Student: The target is a GIY-YIG nuclease family protein from Pseudomonadota.

Target sequence: MTDWQQPWFVYLLECTSGRIYTGVTPVVDRRITQHVKGRGALFTKINRPTRLLAAKPFASQHEAMKIEKQVKKAGAVEKRTLAAIWASQHPLSPDAQALFNS

Starting nanobody: QLQLVESGGGLVQPGGSLRLSCEASGSISGIQYMAWYRQAPGKQRELVAWISISGSILYADSVKGRFTISRDNAKNTVYLQMNSLRPEDTAIYYCAAMQYLGGRDYYHWGKGTPVTVSS

Here is the predicted structure of the unmutated complex.
Amino acid sequence: MTDWQQPWFVYLLECTSGRIYTGVTPVVDRRITQHVKGRGALFTKINRPTRLLAAKPFASQHEAMKIEKQVKKAGAVEKRTLAAIWASQHPLSPDAQALFNS
Amino acid sequence: QLQLVESGGGLVQPGGSLRLSCEASGSISGIQYMAWYRQAPGKQRELVAWISISGSILYADSVKGRFTISRDNAKNTVYLQMNSLRPEDTAIYYCAAMQYLGGRDYYHWGKGTPVTVSS
């Protein structure tokens, strides 16, 4: 069979340091679970993630990666402003937020 | 087992409308999104419309403004309202779902429902 073409999310995680991690994934719940278990990225192993701020879908991995690069260049205030806009347009699943409860 | 069953396809004149339905049944836990894809003869299967479990929606550029995806969570059903149909929309329309269970991704397809737009 030919390749499955699916949307990818650009997502933003708030971490204990007050810092924001930006990443891409086709499956938000899987990726958050990896981060919470310390299997996500070095950044989130050092800076424990505390909640999902936003996840916006894009038509392809390539498009999501381009957006990810742009978001990573932004400062923390700009990232939080963007996250608020994205969350208003793309509501987050209650199940995804529950993954951060201890 | 997750099962996807499409309905609502048929023959319609240009400018007409059709409403496709896809009911998900069986093991529905873990569904992350549902989508409509289509495949015209001799072409690759392409994404038409997509809706995530949280309600986010994407459309292919070729159908924006004419097609609307929606979901009825109580019935585990997604719909594709297709308006202002064109001959270029002729294809077999497939319902798809992606399921994340037990740490693995599972991709499911319906059998498809044919749509023909012709005078």
């Amino acid at each position: 069979m030919t390749d499955w073409q699916q949307p990818w999310f650009v997502y933003l995680l708030e971490c204990t340091s007050g810092r924001i991690y930006t990443g891409v994934t086709p499956v938000v719940d899987r990726r958050i679970t990896q981060h919470v278990k310390g299997r996500g990225a070095l950044f989130t192993k050092i800076n424990r993630p505390t909640r999902l701020l936003a996840a916006k879908p894009f038509a392809s991995q390539h498009e999501a990666m381009k957006i990810e690069k742009q978001v990573k260049k932004a400062g923390a205030v700009e990232k939080r402003t963007l996250a608020a806009i994205w969350a208003s347009q793309h509501p987050l699943s209650p199940d995804a937020q529950a993954l951060f409860n201890s | 087992q997750l099962q996807l069953v499409e309905s609502g396809g048929g023959l319609v004149q240009p400018g007409g409308s059709l409403r496709l339905s896809c009911e998900a049944s069986g093991s529905i836990s873990g569904i992350q999104y549902m989508a409509w894809y289509r495949q015209a003869p001799g072409k690759q299967r392409e994404l038409v419309a997509w809706i995530s479990i949280s309600g986010s929606i994407l459309y292919a550029d070729s159908v924006k403004g004419r097609f609307t995806i929606s979901r009825d969570n109580a019935k585990n059903t997604v719909y594709l309202q297709m308006n202002s149909l064109r001959p270029e929309d002729t294809a077999i329309y497939y319902c798809a779902a992606m399921q994340y269970l037990g740490g693995r991704d599972y991709y499911h397809w319906g059998k498809g429902t044919p749509v023909t737009v012709s005078s």

All structures and binding effects here come from computer predictions rather than measurements.

The first trial swaps Gln32→Lys in the binder's CDR1, numbering sequentially along each chain. What happens?

Tutor: The modelled interaction gets stronger. Gln32 only grazes the target's Val27 and Asp29, whereas lysine lies against Asp29 and forms a salt bridge with it. Elsewhere, binder Asp105 gains contact with target Val27, while binder Tyr33 loses its hydrogen bond to target Gln6 and binder Leu47 leaves target Pro7. The gain could come from the new pairing or from these shifts. Lys32 joins the parent sequence, on which the next swap is made.

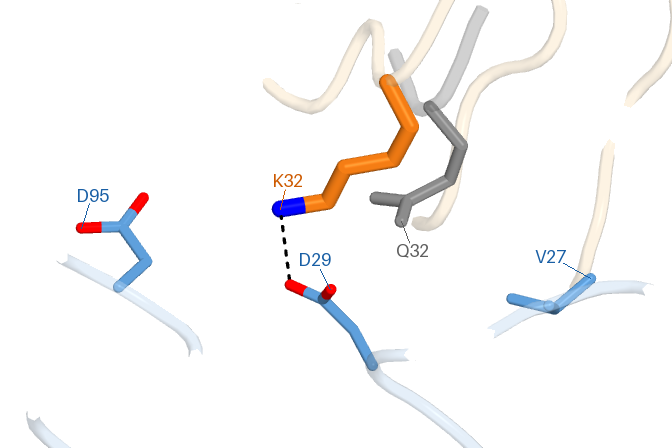
Gln32→Lys, with the old side chain gray, the new one orange, and target Val27, Asp29 and Asp95 blue. Dashes in these pictures mark polar contacts in a single prediction; a bond that most other predictions lack is treated as absent in the text.

Student: What about Ser56→Gly in CDR2?

Tutor: Predicted affinity decreases. Ser56 rests against the target's His90 and hydrogen-bonds to it. Glycine hardly reaches that histidine, so losing the small polar side chain probably explains the drop. Serine stays.

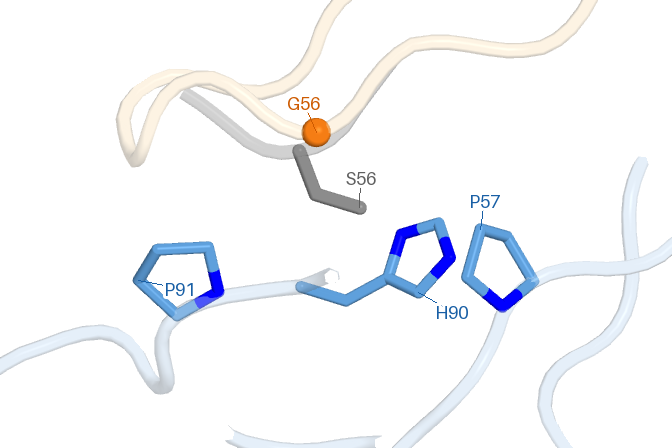
Ser56→Gly beside target Pro57, His90 and Pro91.

Student: How does Tyr107→Trp in CDR3 fare?

Tutor: By the model, this design is much more likely to bind. Tyrosine already sits against the target's Trp4 and hydrogen-bonds to Gln6. Tryptophan keeps both interactions and also packs against Gln6. Meanwhile, binder Tyr33 gains contacts with target Phe9 and Val27 and a hydrogen bond to the Val28 backbone. The larger ring may fill this site better and help settle the nearby interface. Trp107 is carried forward with Lys32.

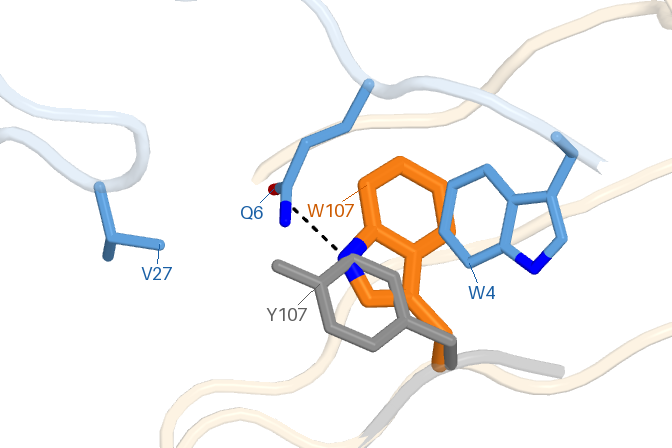
Tyr107→Trp with target Trp4, Gln6 and Val27.

Student: And Ser54→Gly in CDR2?

Tutor: Predicted affinity is about the same. Ser54 touches the target's Pro91 and hydrogen-bonds to its backbone, while glycine merely brushes Pro91, Leu92 and Pro94. That hydrogen bond seems to contribute little, perhaps because water can replace it. The parent sequence keeps serine.

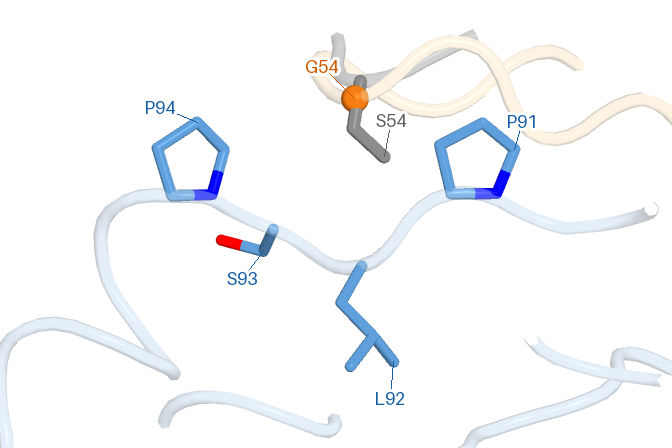
Ser54→Gly near target Pro91, Leu92, Ser93 and Pro94.

Student: What does Lys32→Ile do?

Tutor: It leaves the modelled interaction essentially unchanged. In the current parent sequence, Lys32 forms salt bridges with both Asp29 and Asp95 of the target. Isoleucine loses them and only skims target Val27. The contacts don't explain why it does as well, but they caution against treating those bridges as essential. Lys32 remains.

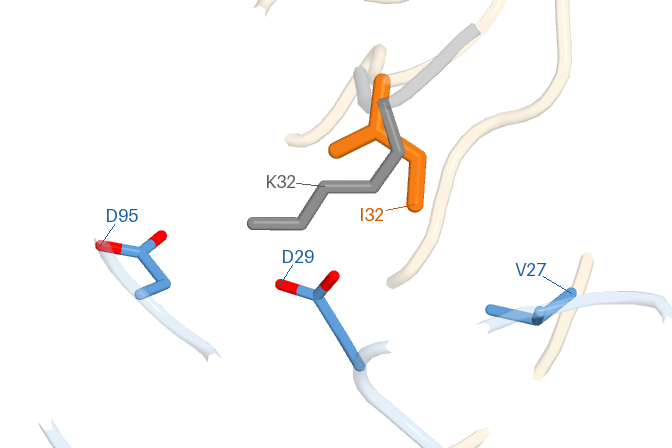
Lys32→Ile alongside target Val27, Asp29 and Asp95.

Student: What comes of Leu58→Asp in CDR2?

Tutor: Predicted affinity decreases sharply. Leu58 nestles against the target's Pro7, Pro57 and Phe58, a nonpolar patch. The model cannot place the aspartate variant reliably, so its contacts are unknown. A likely cause is the cost of burying a charge where leucine supplies hydrophobic contact. The swap is dropped.

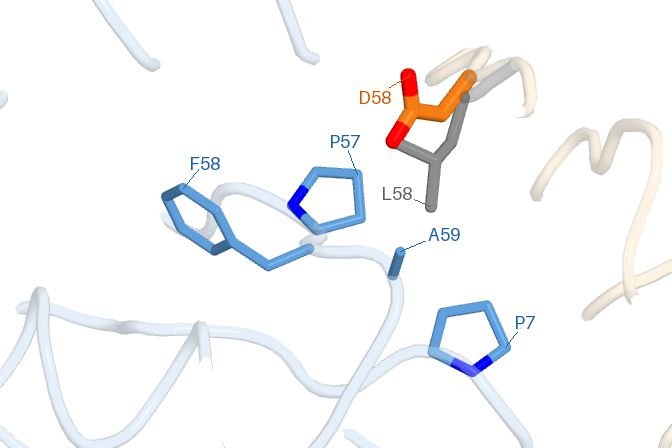
Leu58→Asp laid onto the parent's pose, with target Pro7, Pro57, Phe58 and Ala59.

Student: And Leu58→Trp at the same position?

Tutor: The modelled interaction gets far weaker, with no dependable binding arrangement. Tryptophan is hydrophobic, but its broad, rigid ring may not fit where leucine meets the target's two prolines and Phe58. Shape appears to matter here along with polarity, and Leu58 stays.

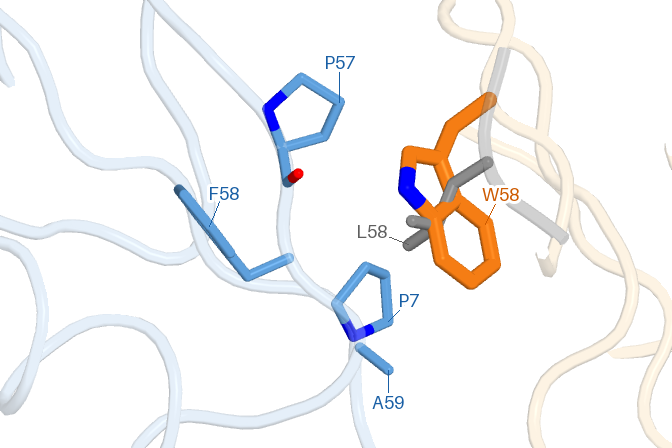
Leu58→Trp with target Pro7, Pro57, Phe58 and Ala59.

Student: How does the trial of Asp105→Tyr in CDR3 turn out?

Tutor: The variant is much less likely to bind, by the model. Asp105 contacts the target's Val27 and Arg30 and forms a salt bridge with the arginine. Tyrosine removes the charge and adds bulk. Either could be responsible, and the predicted complex is too uncertain to tell them apart. Aspartate is retained.

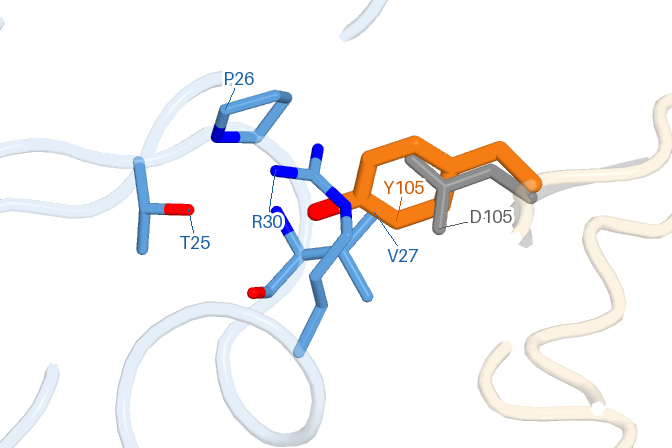
Asp105→Tyr overlaid on the parent's pose, near target Thr25, Pro26, Val27 and Arg30.

Student: What happens with Tyr33→Asp in CDR1?

Tutor: There is a large decrease in predicted affinity. Tyr33 lies against the target's Phe9 and Val27 and hydrogen-bonds to the backbone of Val28. Aspartate yields no trustworthy placement; being short and charged, it presumably suits those nonpolar neighbors poorly. The parent sequence keeps tyrosine.

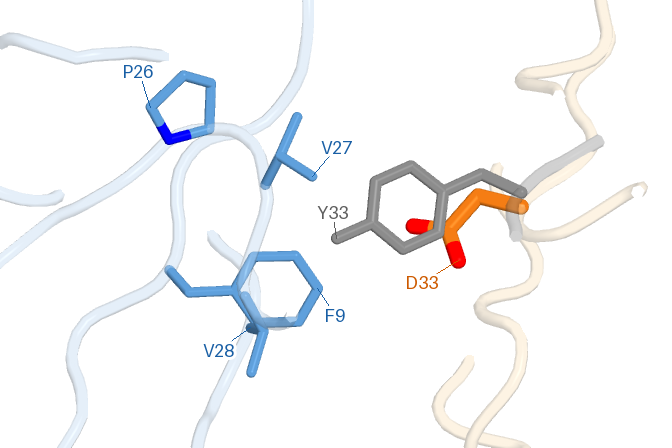
Tyr33→Asp laid onto the parent's pose, with target Phe9, Pro26, Val27 and Val28.

Student: What is the effect of Lys32→Glu?

Tutor: The modelled interaction becomes much weaker, and the binder's position is left uncertain. Where lysine pairs with the target's Asp29 and Asp95, glutamate would bring like charges together. Since neutral isoleucine is tolerated, repulsion is a better explanation than the lost salt bridges alone. Lys32 is kept.

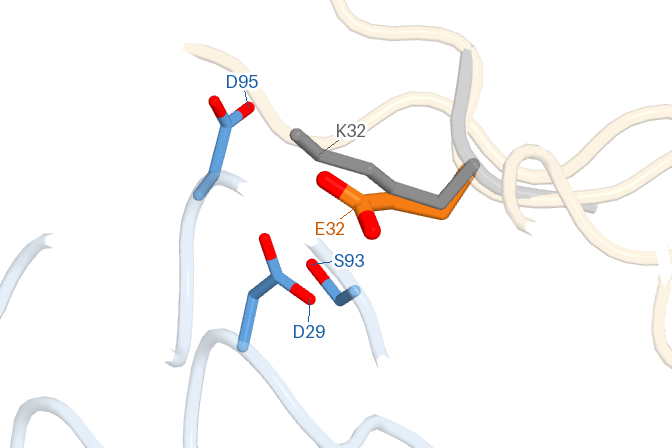
Lys32→Glu superimposed on the parent's pose, beside target Asp29, Ser93 and Asp95.

Student: How about Ser56→Leu?

Tutor: Binding becomes far less likely, by the model, which finds no convincing complex. Leucine's side chain cannot replace serine's hydrogen bond to target His90, and it may crowd the site. Together with the glycine result, this suggests a preference for a small polar group, so serine remains.

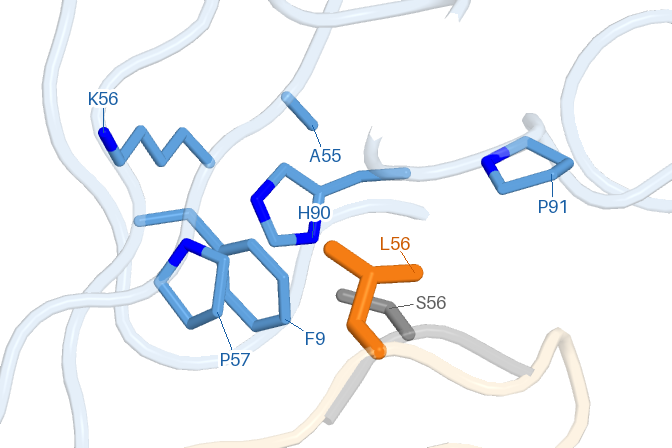
Ser56→Leu among target residues including Phe9, Pro57, His90 and Pro91.

Student: What does Tyr33→Leu give?

Tutor: A much weaker modelled interaction, without a reliable structure to inspect. Leucine could in principle suit the target's Phe9 and Val27, but it lacks tyrosine's reach, flat ring and hydroxyl. Hydrophobicity alone is apparently insufficient, and the swap is set aside.

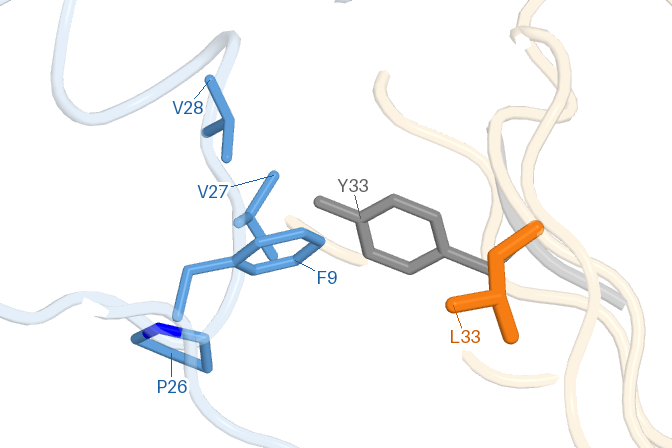
Tyr33→Leu overlaid on the parent's pose, with target Phe9, Pro26, Val27 and Val28.

Student: And Tyr100→Val in CDR3?

Tutor: Predicted affinity decreases. Tyr100 leans on the target's Asp29 and Arg30, while valine makes only a glancing contact with Val27. Binder Lys32 also loses its packing against target Asp29, and binder Tyr33 loses its Val27 contact and its hydrogen bond to Val28. New contacts from binder Leu47 and Leu58 to target Ala59 do not make up the difference. The large ring may help hold its neighbors in place, and Tyr100 stays.

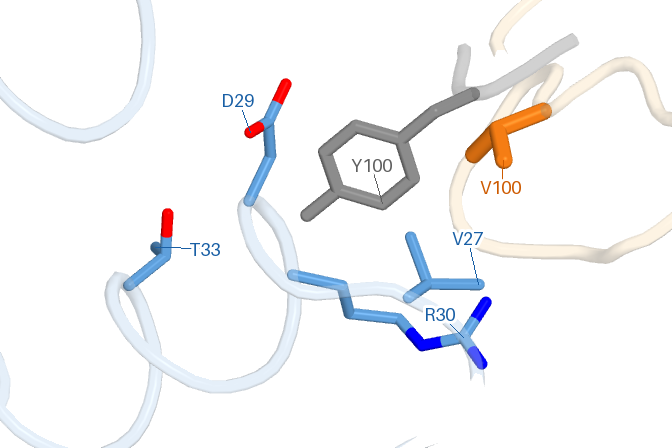
Tyr100→Val near target Val27, Asp29, Arg30 and Thr33.

Student: Where does Ser54→Tyr lead?

Tutor: The design is about as likely to bind as before, by the model. Tyrosine trades serine's interactions with target Pro91 for packing against Ser93 and Pro94, while binder Lys32 stops packing against target Asp29. With glycine also tolerated, this position looks permissive about size. The parent sequence is unchanged.

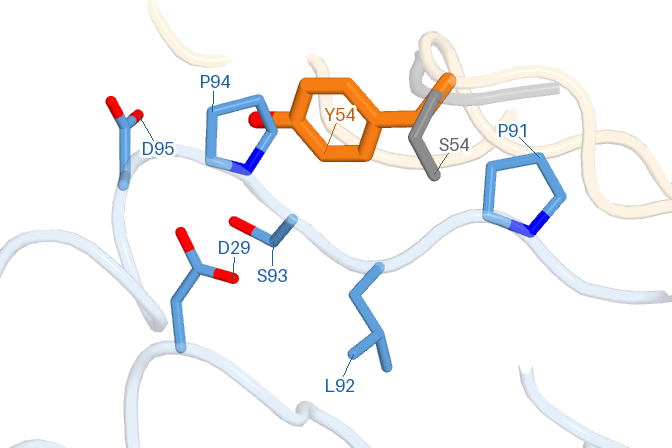
Ser54→Tyr beside target Asp29 and the stretch from Pro91 to Asp95.

Student: What about Tyr33→Glu?

Tutor: Predicted affinity falls steeply, and the model settles on no clear binding mode. Glutamate reaches farther than aspartate, but it would still put a charge where tyrosine meets the target's Phe9 and Val27, probably a poor match. It is not adopted.

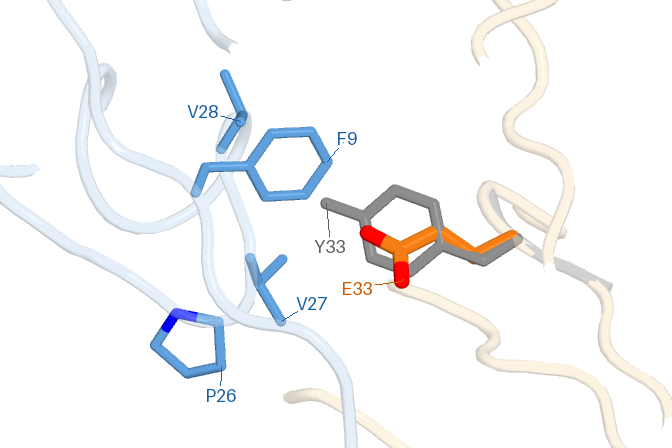
Tyr33→Glu laid onto the parent's pose, near target Phe9, Pro26, Val27 and Val28.

Student: And how does Tyr33→Val do?

Tutor: The modelled interaction gets far weaker, again with no credible placement. Short, branched valine probably cannot span the target's Phe9 and Val27, and its side chain offers no hydrogen bond to the Val28 backbone. Tyr33 stays.

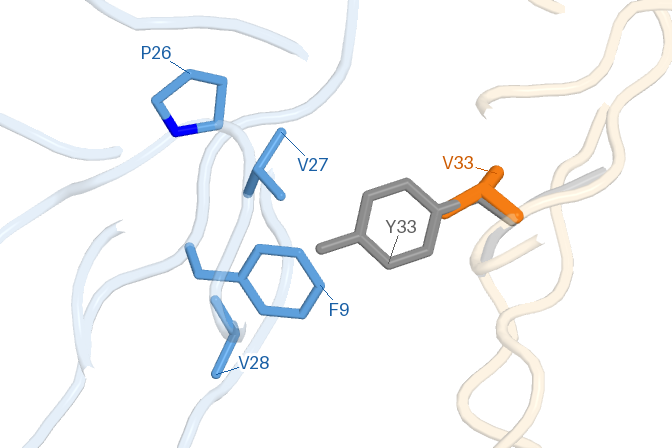
Tyr33→Val superimposed on the parent's pose, with target Phe9, Pro26, Val27 and Val28.

Student: Which design comes out best overall?

Tutor: The one carrying Gln32→Lys and Tyr107→Trp. Its predicted affinity is far higher than the starting nanobody's, and its interface is modelled with confidence.

Final sequence: QLQLVESGGGLVQPGGSLRLSCEASGSISGIKYMAWYRQAPGKQRELVAWISISGSILYADSVKGRFTISRDNAKNTVYLQMNSLRPEDTAIYYCAAMQYLGGRDYWHWGKGTPVTVSS

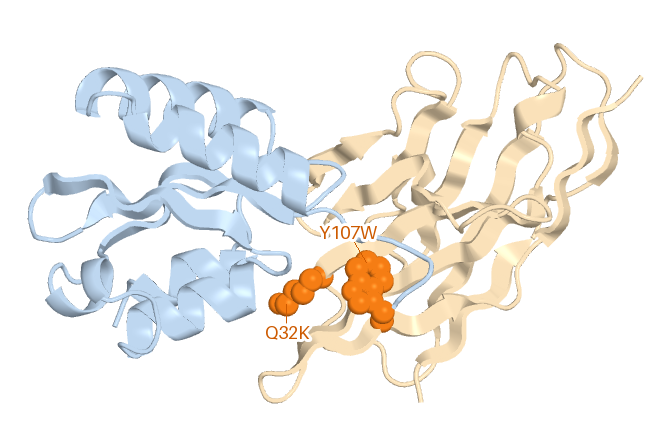
The final complex, with the target pale blue, the binder pale orange, and the Lys32 and Trp107 side chains as orange spheres.

Student: So what does this target want from a binder?

Tutor: The predictions favor aromatic side chains around the target's Trp4. Tryptophan is preferred to tyrosine at binder position 107, alongside framework Tyr37 and Trp109, which these trials leave untested. They also favor tyrosine at binder position 33, for nonpolar contact with target Phe9 and Val27 plus a backbone hydrogen bond. A medium-sized hydrophobic residue, leucine, suits position 58, where it shares target Pro7 and Pro57 with the binder's untested Trp50.

Around these, the model prefers a small hydrogen-bonding serine at 56 for target His90, aspartate at 105 for target Arg30, and tyrosine at 100 across target Asp29 and Arg30. Binder position 32 accepts lysine or isoleucine, and 54 accepts serine, glycine or tyrosine.

In the binder, the predictions argue against negative charge at 32, 33 or 58, aliphatic replacements for the tyrosines at 33 and 100, and removing the side chain at 56. They also disfavor the bulkier residues tried at 56, 58 and 105.